Side-chain preferences of a minibinder against an Enterococcus DUF1093 protein

A phenylalanine ringed by nonpolar binder side chains stands out on the N-terminal helix of the target, a DUF1093 domain-containing protein from Enterococcus. The starting design, a 93-residue minibinder, holds this largely hydrophobic helix with its own helices 2, 3 and 4 and their loops. All structures and outcomes here are computed rather than measured, and real binding may differ.

Target sequence: MKKILVTLGMLILAVGGYFGYKYYANTYQAVTAYALTPEKVPTAHQTVDQSGNKIDGWTSYDYTFEFIKQNGEKEIMTYELSGENVTPFAPNTLIKAEISHTRIVSGPNEIKQSEIPATILAELE

Starting binder sequence: SLKERIRNFDPKDFSKENLKEAFSLMYETLKIIKDEAPDEFDEEFVEALEDALRALAEAIAGGEVPDFDAEDKIFLSTLLEKIKDLILDYLDQ

A model of the two together, with the target as the first chain:
């Protein structure tokens, strides 16, 4: 009787551990990825916090990027560019970020054509 | 009942709702383990696992389902199927 419960406990640990690892990898393990900014610059809007309250003096630009990872896989990510004196990305600008499966961990930053693998650049264009 | 919920559980369904049910069933199973086999697992360890399962269930409820490939699904469905079978075996005694 207790042997069945011990086996159940170990199996539940394995499931929980695997899920926990996948959540960690999806959130904190980032890979380098590249995208082009949109042809049309997003419309500026008032920055709001998570409660919907205005952040005075801040402006936001909402982006949706199709990133191509170094391994060739694609991910669609949203990004809010915000701040007091923020300038939106120019149209069709090459950008680089570190992304996980769920979010942008670092960046995005404008880069030059020489800084992106040729195979990825070909897919972006 | 718990037994009926376990019988109806599909270990190969990776929908958000089914994953929530999977964690709920495992959480209830850990309660049984605490009550029926307290000497076999460190109580602090079981409580930590319960907290982790609850946190994962809450993350799934918020729409943060991990990206699973085919290998992930085969591995997890195998484990979930074994868990289902063992729980039913235990409850049928």
């Amino acid at each position: 009787m207790k042997k069945i419960l011990v086996t159940l406990g170990m199996l539940i640990l394995a499931v929980g551990g695997y899920f926990g690892y996948k959540y960690y990898a999806n959130t904190y393990q980032a890979v380098t990825a590249y995208a082009l900014t949109p042809e049309k610059v997003p419309t500026a809007h008032q920055t709001v916090d998570q409660s919907g309250n205005k952040i005075d003096g801040w402006t936001s630009y909402d982006y949706t990027f199709e990133f191509i990872k170094q391994n060739g896989e694609k991910e669609i990510m949203t990004y809010e560019l915000s701040g007091e004196n923020v300038t939106p990305f120019a149209p069709n600008t090459l950008i680089k970020a570190e992304i996980s499966h769920t979010r942008i961990v670092s960046g995005p930053n404008e880069i030059k054509q020489s800084e992106i693998p040729a195979t990825i650049l070909a897919e972006l264009e | 009942s718990l037994k009926e919920r376990i019988r109806n559980f599909d270990p190969k369904d990776f929908s958000k709702e089914n994953l929530k049910e999977a964690f709920s069933l495992m959480y209830e199973t850990l309660k049984i383990i605490k009550d029926e086999a307290p000497d076999e697992f460190d109580e602090e360890f079981v409580e930590a696992l319960e907290d982790a399962l609850r946190a994962l269930a809450e993350a799934i409820a918020g729409g943060e389902v991990p990206d699973f490939d085919a290998e992930d699904k085969i591995f997890l469905s195998t484990l979930l199927e074994k868990i289902k079978d063992l729980i039913l075996d235990y409850l049928d005694q």

Each mutant carries swaps in the binder and is compared with the parent, the best design up to that point.

1. The M26I+L49F form of the binder is predicted to grip the target less tightly. In the parent, M26 rests on target I12 and V15, and L49 on target I12 and L13. The mutant cannot be placed reliably, so crowding around target I12 is only a possible explanation.

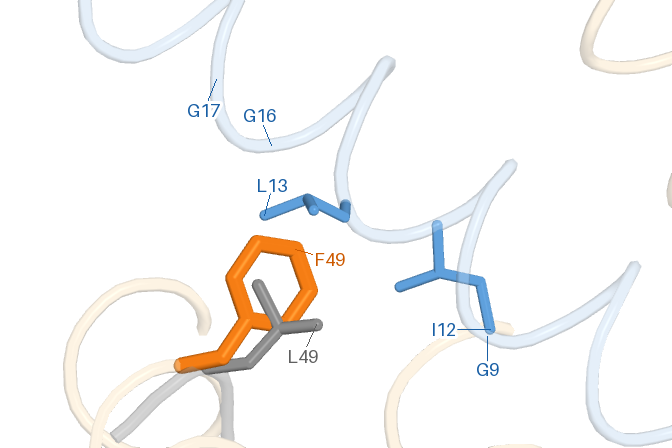
L49F overlaid on the parent's pose, with the old side chain gray, the new one orange, and target residues including I12, L13 and G16 blue. Each close-up shows one of several predicted models, with close polar atoms joined by dashes; some don't hold up in repeat predictions, and the text doesn't count them.

2. In this model, E64F+D72E appears to leave the binder better at binding the target. Loop residue 64 trades a backbone hydrogen bond to target Y23 for packing against target K22, Y23 and N26, a surface that plausibly suits an aromatic ring. On helix 4, E72 keeps the aspartate's hydrogen bond to target Y18 and salt bridge with target K22. Neither swap is tested alone, and both are carried forward.

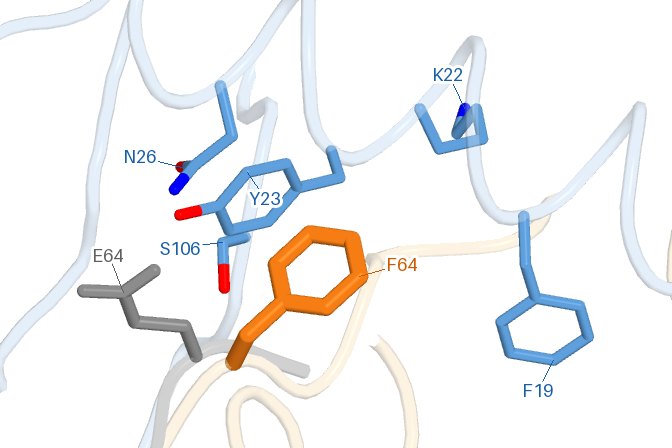
E64F near target K22, Y23 and N26, with the old binder overlaid on the new pose.

3. The V65S+E72D mutant, set against the parent, is a weaker predicted binder. The backbone of binder V65 hydrogen-bonds to target S106 and G107, whereas the serine makes no lasting contact here. Residue 72 keeps its links to target Y18 and K22, so a loosened binder loop may contribute to the loss.

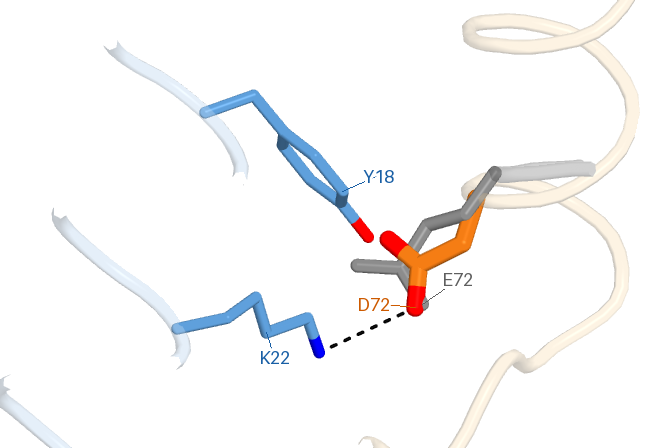
E72D beside target Y18 and K22.

4. F64L+D67P+E72Q weakens predicted binding. Binder L64 reaches only target Y23. Proline, lacking an amide hydrogen, cannot donate a backbone hydrogen bond, and loop residue 67 loses its pairing with target V105. Binder Q72 lets go of target Y18 and holds target K22 by a hydrogen bond instead of a salt bridge. Any of these losses could matter.

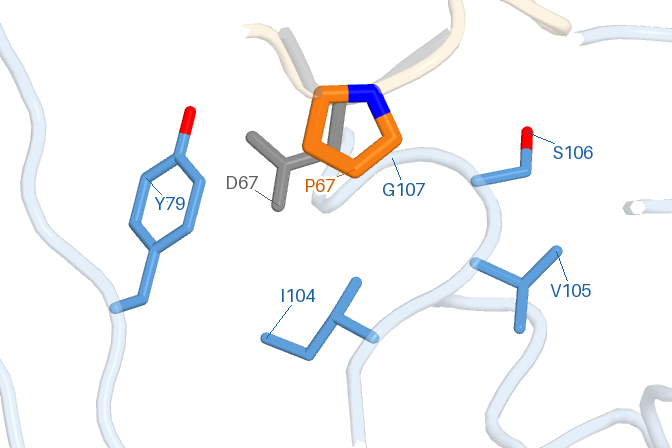
D67P beside target Y79, I104 and V105.

5. The L49E+V65S+D67V form is expected to grip the target just as tightly, so the parent stays. Binder E49 still touches target L13. This time S65 retains the bonds to target S106 and G107 and adds one to N109, so serine need not detach the loop. Binder V67 loses backbone pairing with target V105 but lies along target I104 to G107, perhaps in compensation.

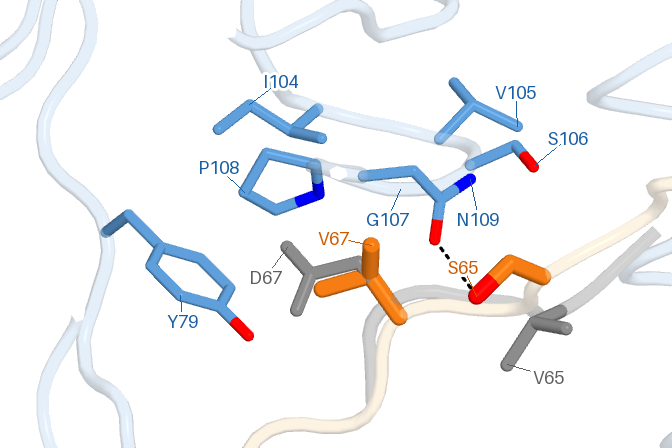
D67V and V65S beside target Y79 and I104 to N109.

6. In this model, F23Y+F64L appears to leave the binder worse at binding. Binder F23, on helix 2, had touched target F19, and F64 had covered target K22, Y23 and N26. Neither replacement holds a steady contact, and the pose shifts. A hydroxyl in nonpolar surroundings and the loss of the loop's ring are both plausible causes.

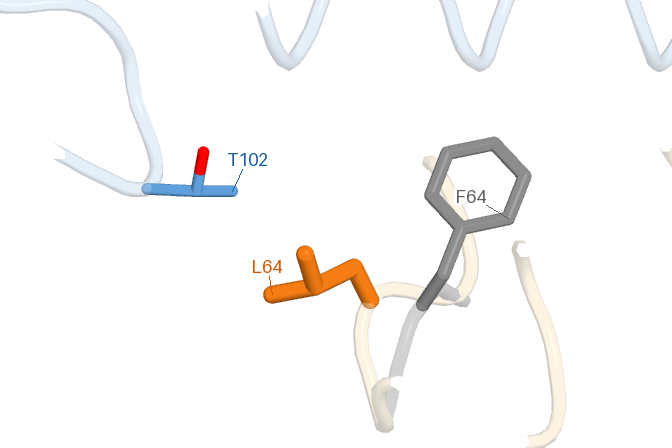
F64L with target T102, the old binder overlaid on the new pose.

7. Set against the parent, the F41W+E72L mutant is predicted to be an equivalent binder and is not kept. In its loop, W41 retains target V6 and G9, reaches M10 and hydrogen-bonds to the backbone of L5. Binder L72 loses the polar links and only grazes target Y18. Either gain and loss cancel, or neither matters much.

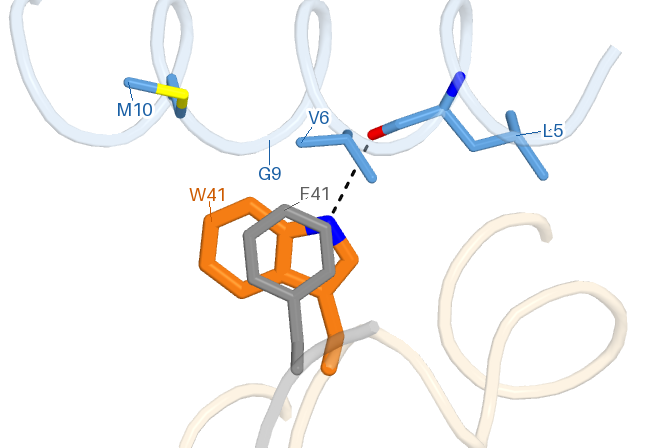
F41W among target L5, V6, G9 and M10.

8. M26W+V65T+E71S leaves an equally good binder in the model, and the parent stands. Binder W26 meets target I12 and V15 as methionine did, although nearby helix 2 residues lose contacts, possibly displaced by its bulk. Binder T65 adds a hydrogen bond to target N109. On helix 4, S71 removes a negative charge near target D49 but also a hydrogen bond to the target Q50 side chain.

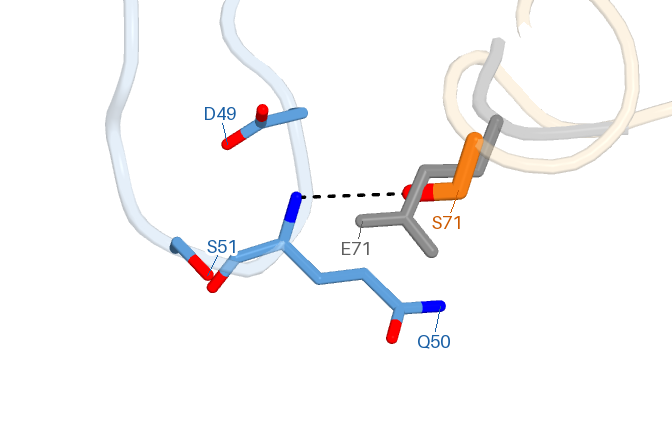
E71S beside target D49, Q50 and S51.

9. The F23L+L79Y form is computed to grip the target just as tightly and is set aside. Binder L23 still meets target F19, while the new tyrosine on helix 4 extends from target V15 to L11 and A14. Contacts lost at binder V65 and P66 may offset this wider coverage.

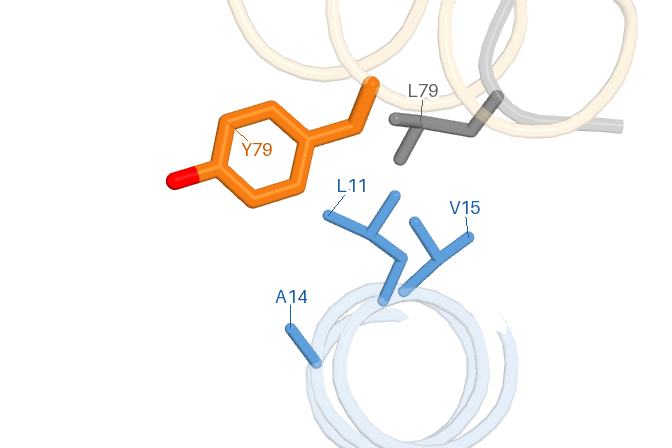
L79Y beside target L11, A14 and V15.

10. In this model, D67N+E71D appears to leave the binder no better or worse, and neither swap is kept. Binder N67 adds hydrogen bonds to target K22 and the backbone of target I104, while D71 still holds a negative charge near target D49. Binder F64 meanwhile slips off target K22 and N26, which may cancel any gain.

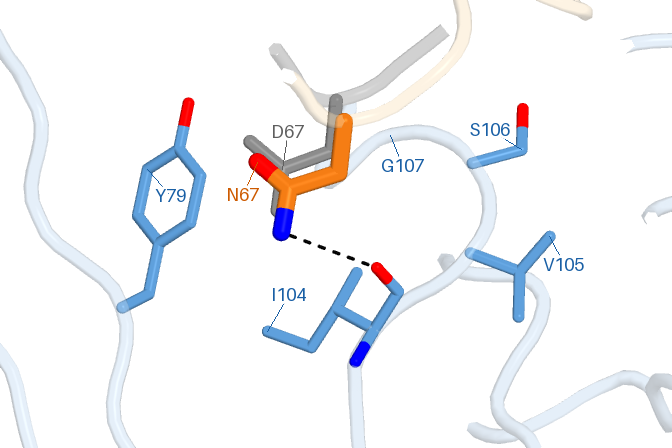
D67N beside target Y79, I104 and V105.

11. The D13N+S24E+L56M mutant is a stronger predicted binder than the parent and replaces it. Binder residues 13 and 24 have no persistent target contact before or after. On helix 3, L56 touched target G16, F19, G20 and Y23; methionine keeps only F19, while binder F23 picks up target G16. These contacts do not explain the improvement.

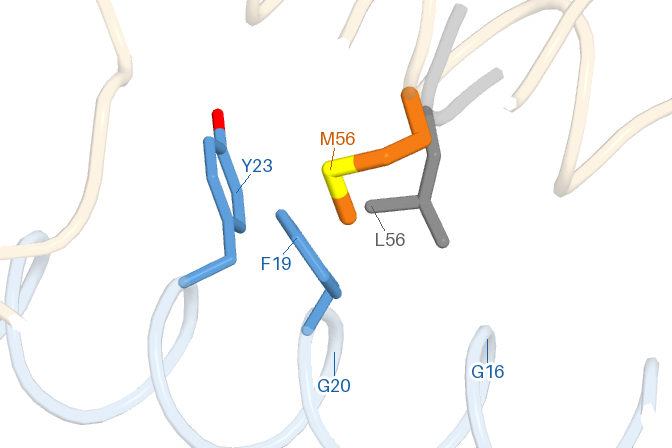
L56M beside target G16, F19, G20 and Y23.

12. A70L+Y90V leaves predicted binding about the same, so the parent is retained. On helix 4, A70 only brushed target T47, I55 and W58, whereas leucine settles against T47, D49 and W58. Binder V90 keeps the tyrosine's contact with target L5 and adds M1. The extra contact brings no evident benefit.

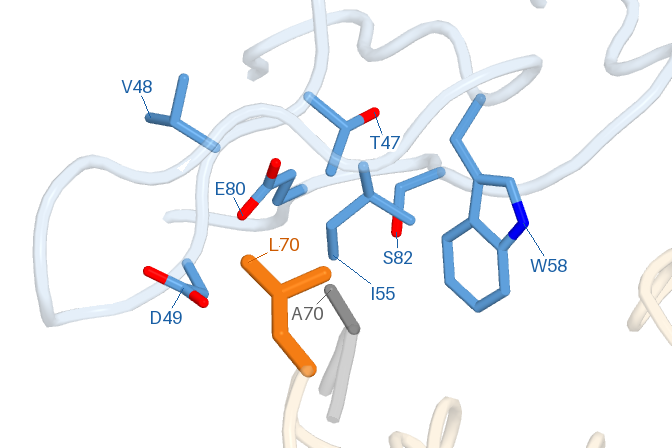
A70L near target T47, D49, I55 and W58.

13. The F64E+L76Q form is predicted to grip the target less tightly. Binder E64 hydrogen-bonds to target Y23 but gives up K22 and N26. On helix 4, Q76 lies against target Y18 and F19 as leucine did. Both swaps put polar groups against aromatic surface, where shedding their water is probably costly.

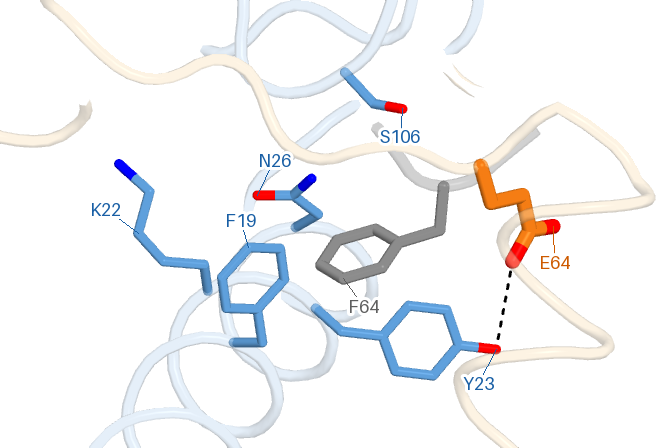
F64E near target K22, Y23 and N26.

14. In this model, F45I+D67Q appears to leave the binder worse at binding. On helix 3, F45 pressed against target L13, which the smaller isoleucine scarcely reaches. Binder Q67 keeps target Y79 and gains a backbone hydrogen bond to target K22, but no longer pairs with V105. Mutant 5 tolerates losing that pairing, so thinner packing at target L13 may be part of the cause.

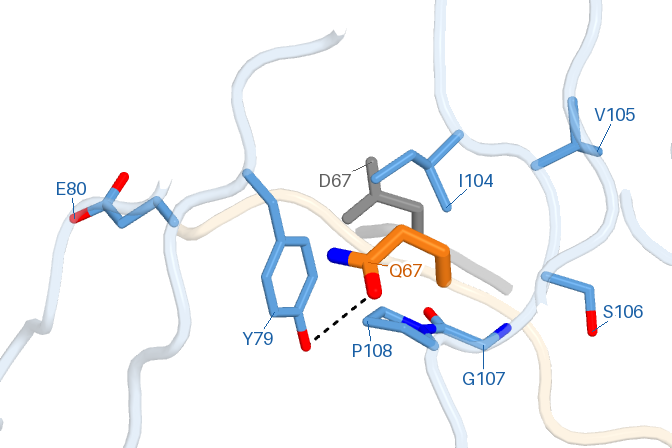
D67Q beside target Y79, I104 and V105.

15. The D67N+E81Q mutant, set against the parent, is a stronger predicted binder and is carried forward. Binder N67 preserves the pairing with target V105, and now touches target I104 and hydrogen-bonds to its backbone, plausibly because an amide can donate where aspartate cannot. Residue 81, on helix 4, stays out of steady contact. Since D67N brings no net gain in mutant 10, it cannot take sole credit.

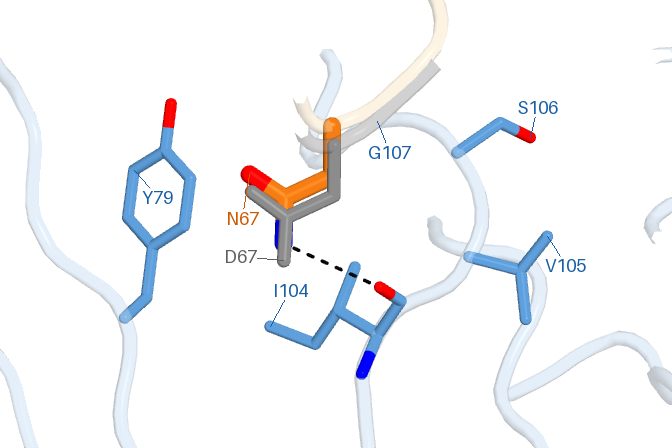
D67N beside target Y79 and I104 to G107.

16. D35E+I60V leaves an equally good binder in the model and is not adopted. Binder residue 35, on helix 2, has no stable target partner in either form. Shortening I60 on helix 3 removes its contact with target F19, perhaps tolerably because other binder residues surround that ring.

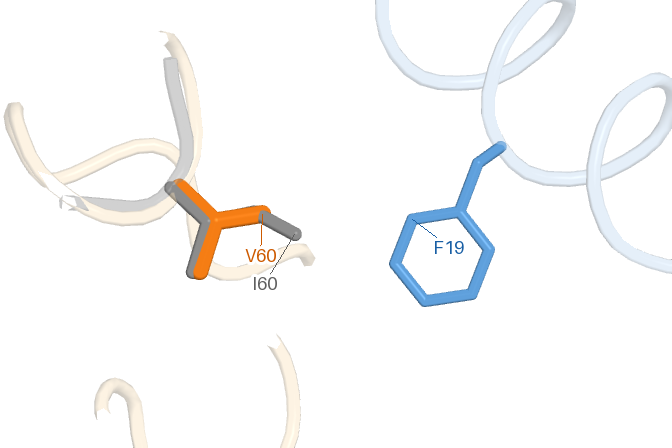
I60V with target F19.

The best design is mutant 15, which carries D13N+S24E+L56M+E64F+D67N+D72E+E81Q relative to the start. It is predicted to bind far better than the starting design, and its interface is modelled with confidence.

Final binder sequence: SLKERIRNFDPKNFSKENLKEAFELMYETLKIIKDEAPDEFDEEFVEALEDALRAMAEAIAGGFVPNFDAEEKIFLSTLLQKIKDLILDYLDQ

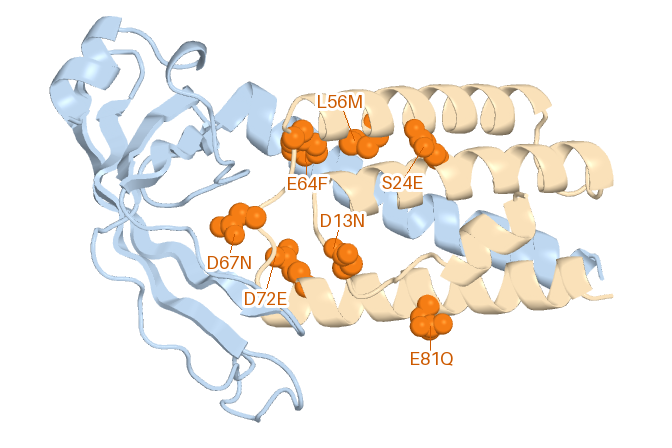
The final complex, with the target pale blue, the binder pale orange and side chains that differ from the start as orange spheres.

The predictions favor a nonpolar groove around the target helix. Binder M26, F45, L49 and I83 cover the stretch around target I12 and L13, while binder F23, M56, F68 and L76 meet target Y18 and F19. They also favor phenylalanine at binder position 64, against target K22, Y23 and N26: every mutant that replaces it fares worse, though always alongside other swaps.

Beside the groove, the favored design uses polar contacts. Binder V65 and N67 pair their backbones with target G107 and V105, and the short amide of N67 reaches the backbone of target I104. Binder E72 links target Y18 and K22, although leucine is tolerated there together with F41W.

The predictions argue against combinations that shrink binder F45 or F64, put polar groups at binder positions 23 or 76, or join M26I to L49F. Added bulk at binder positions 26, 41, 70 or 79 is accommodated but gives no predicted advantage in the combinations tried.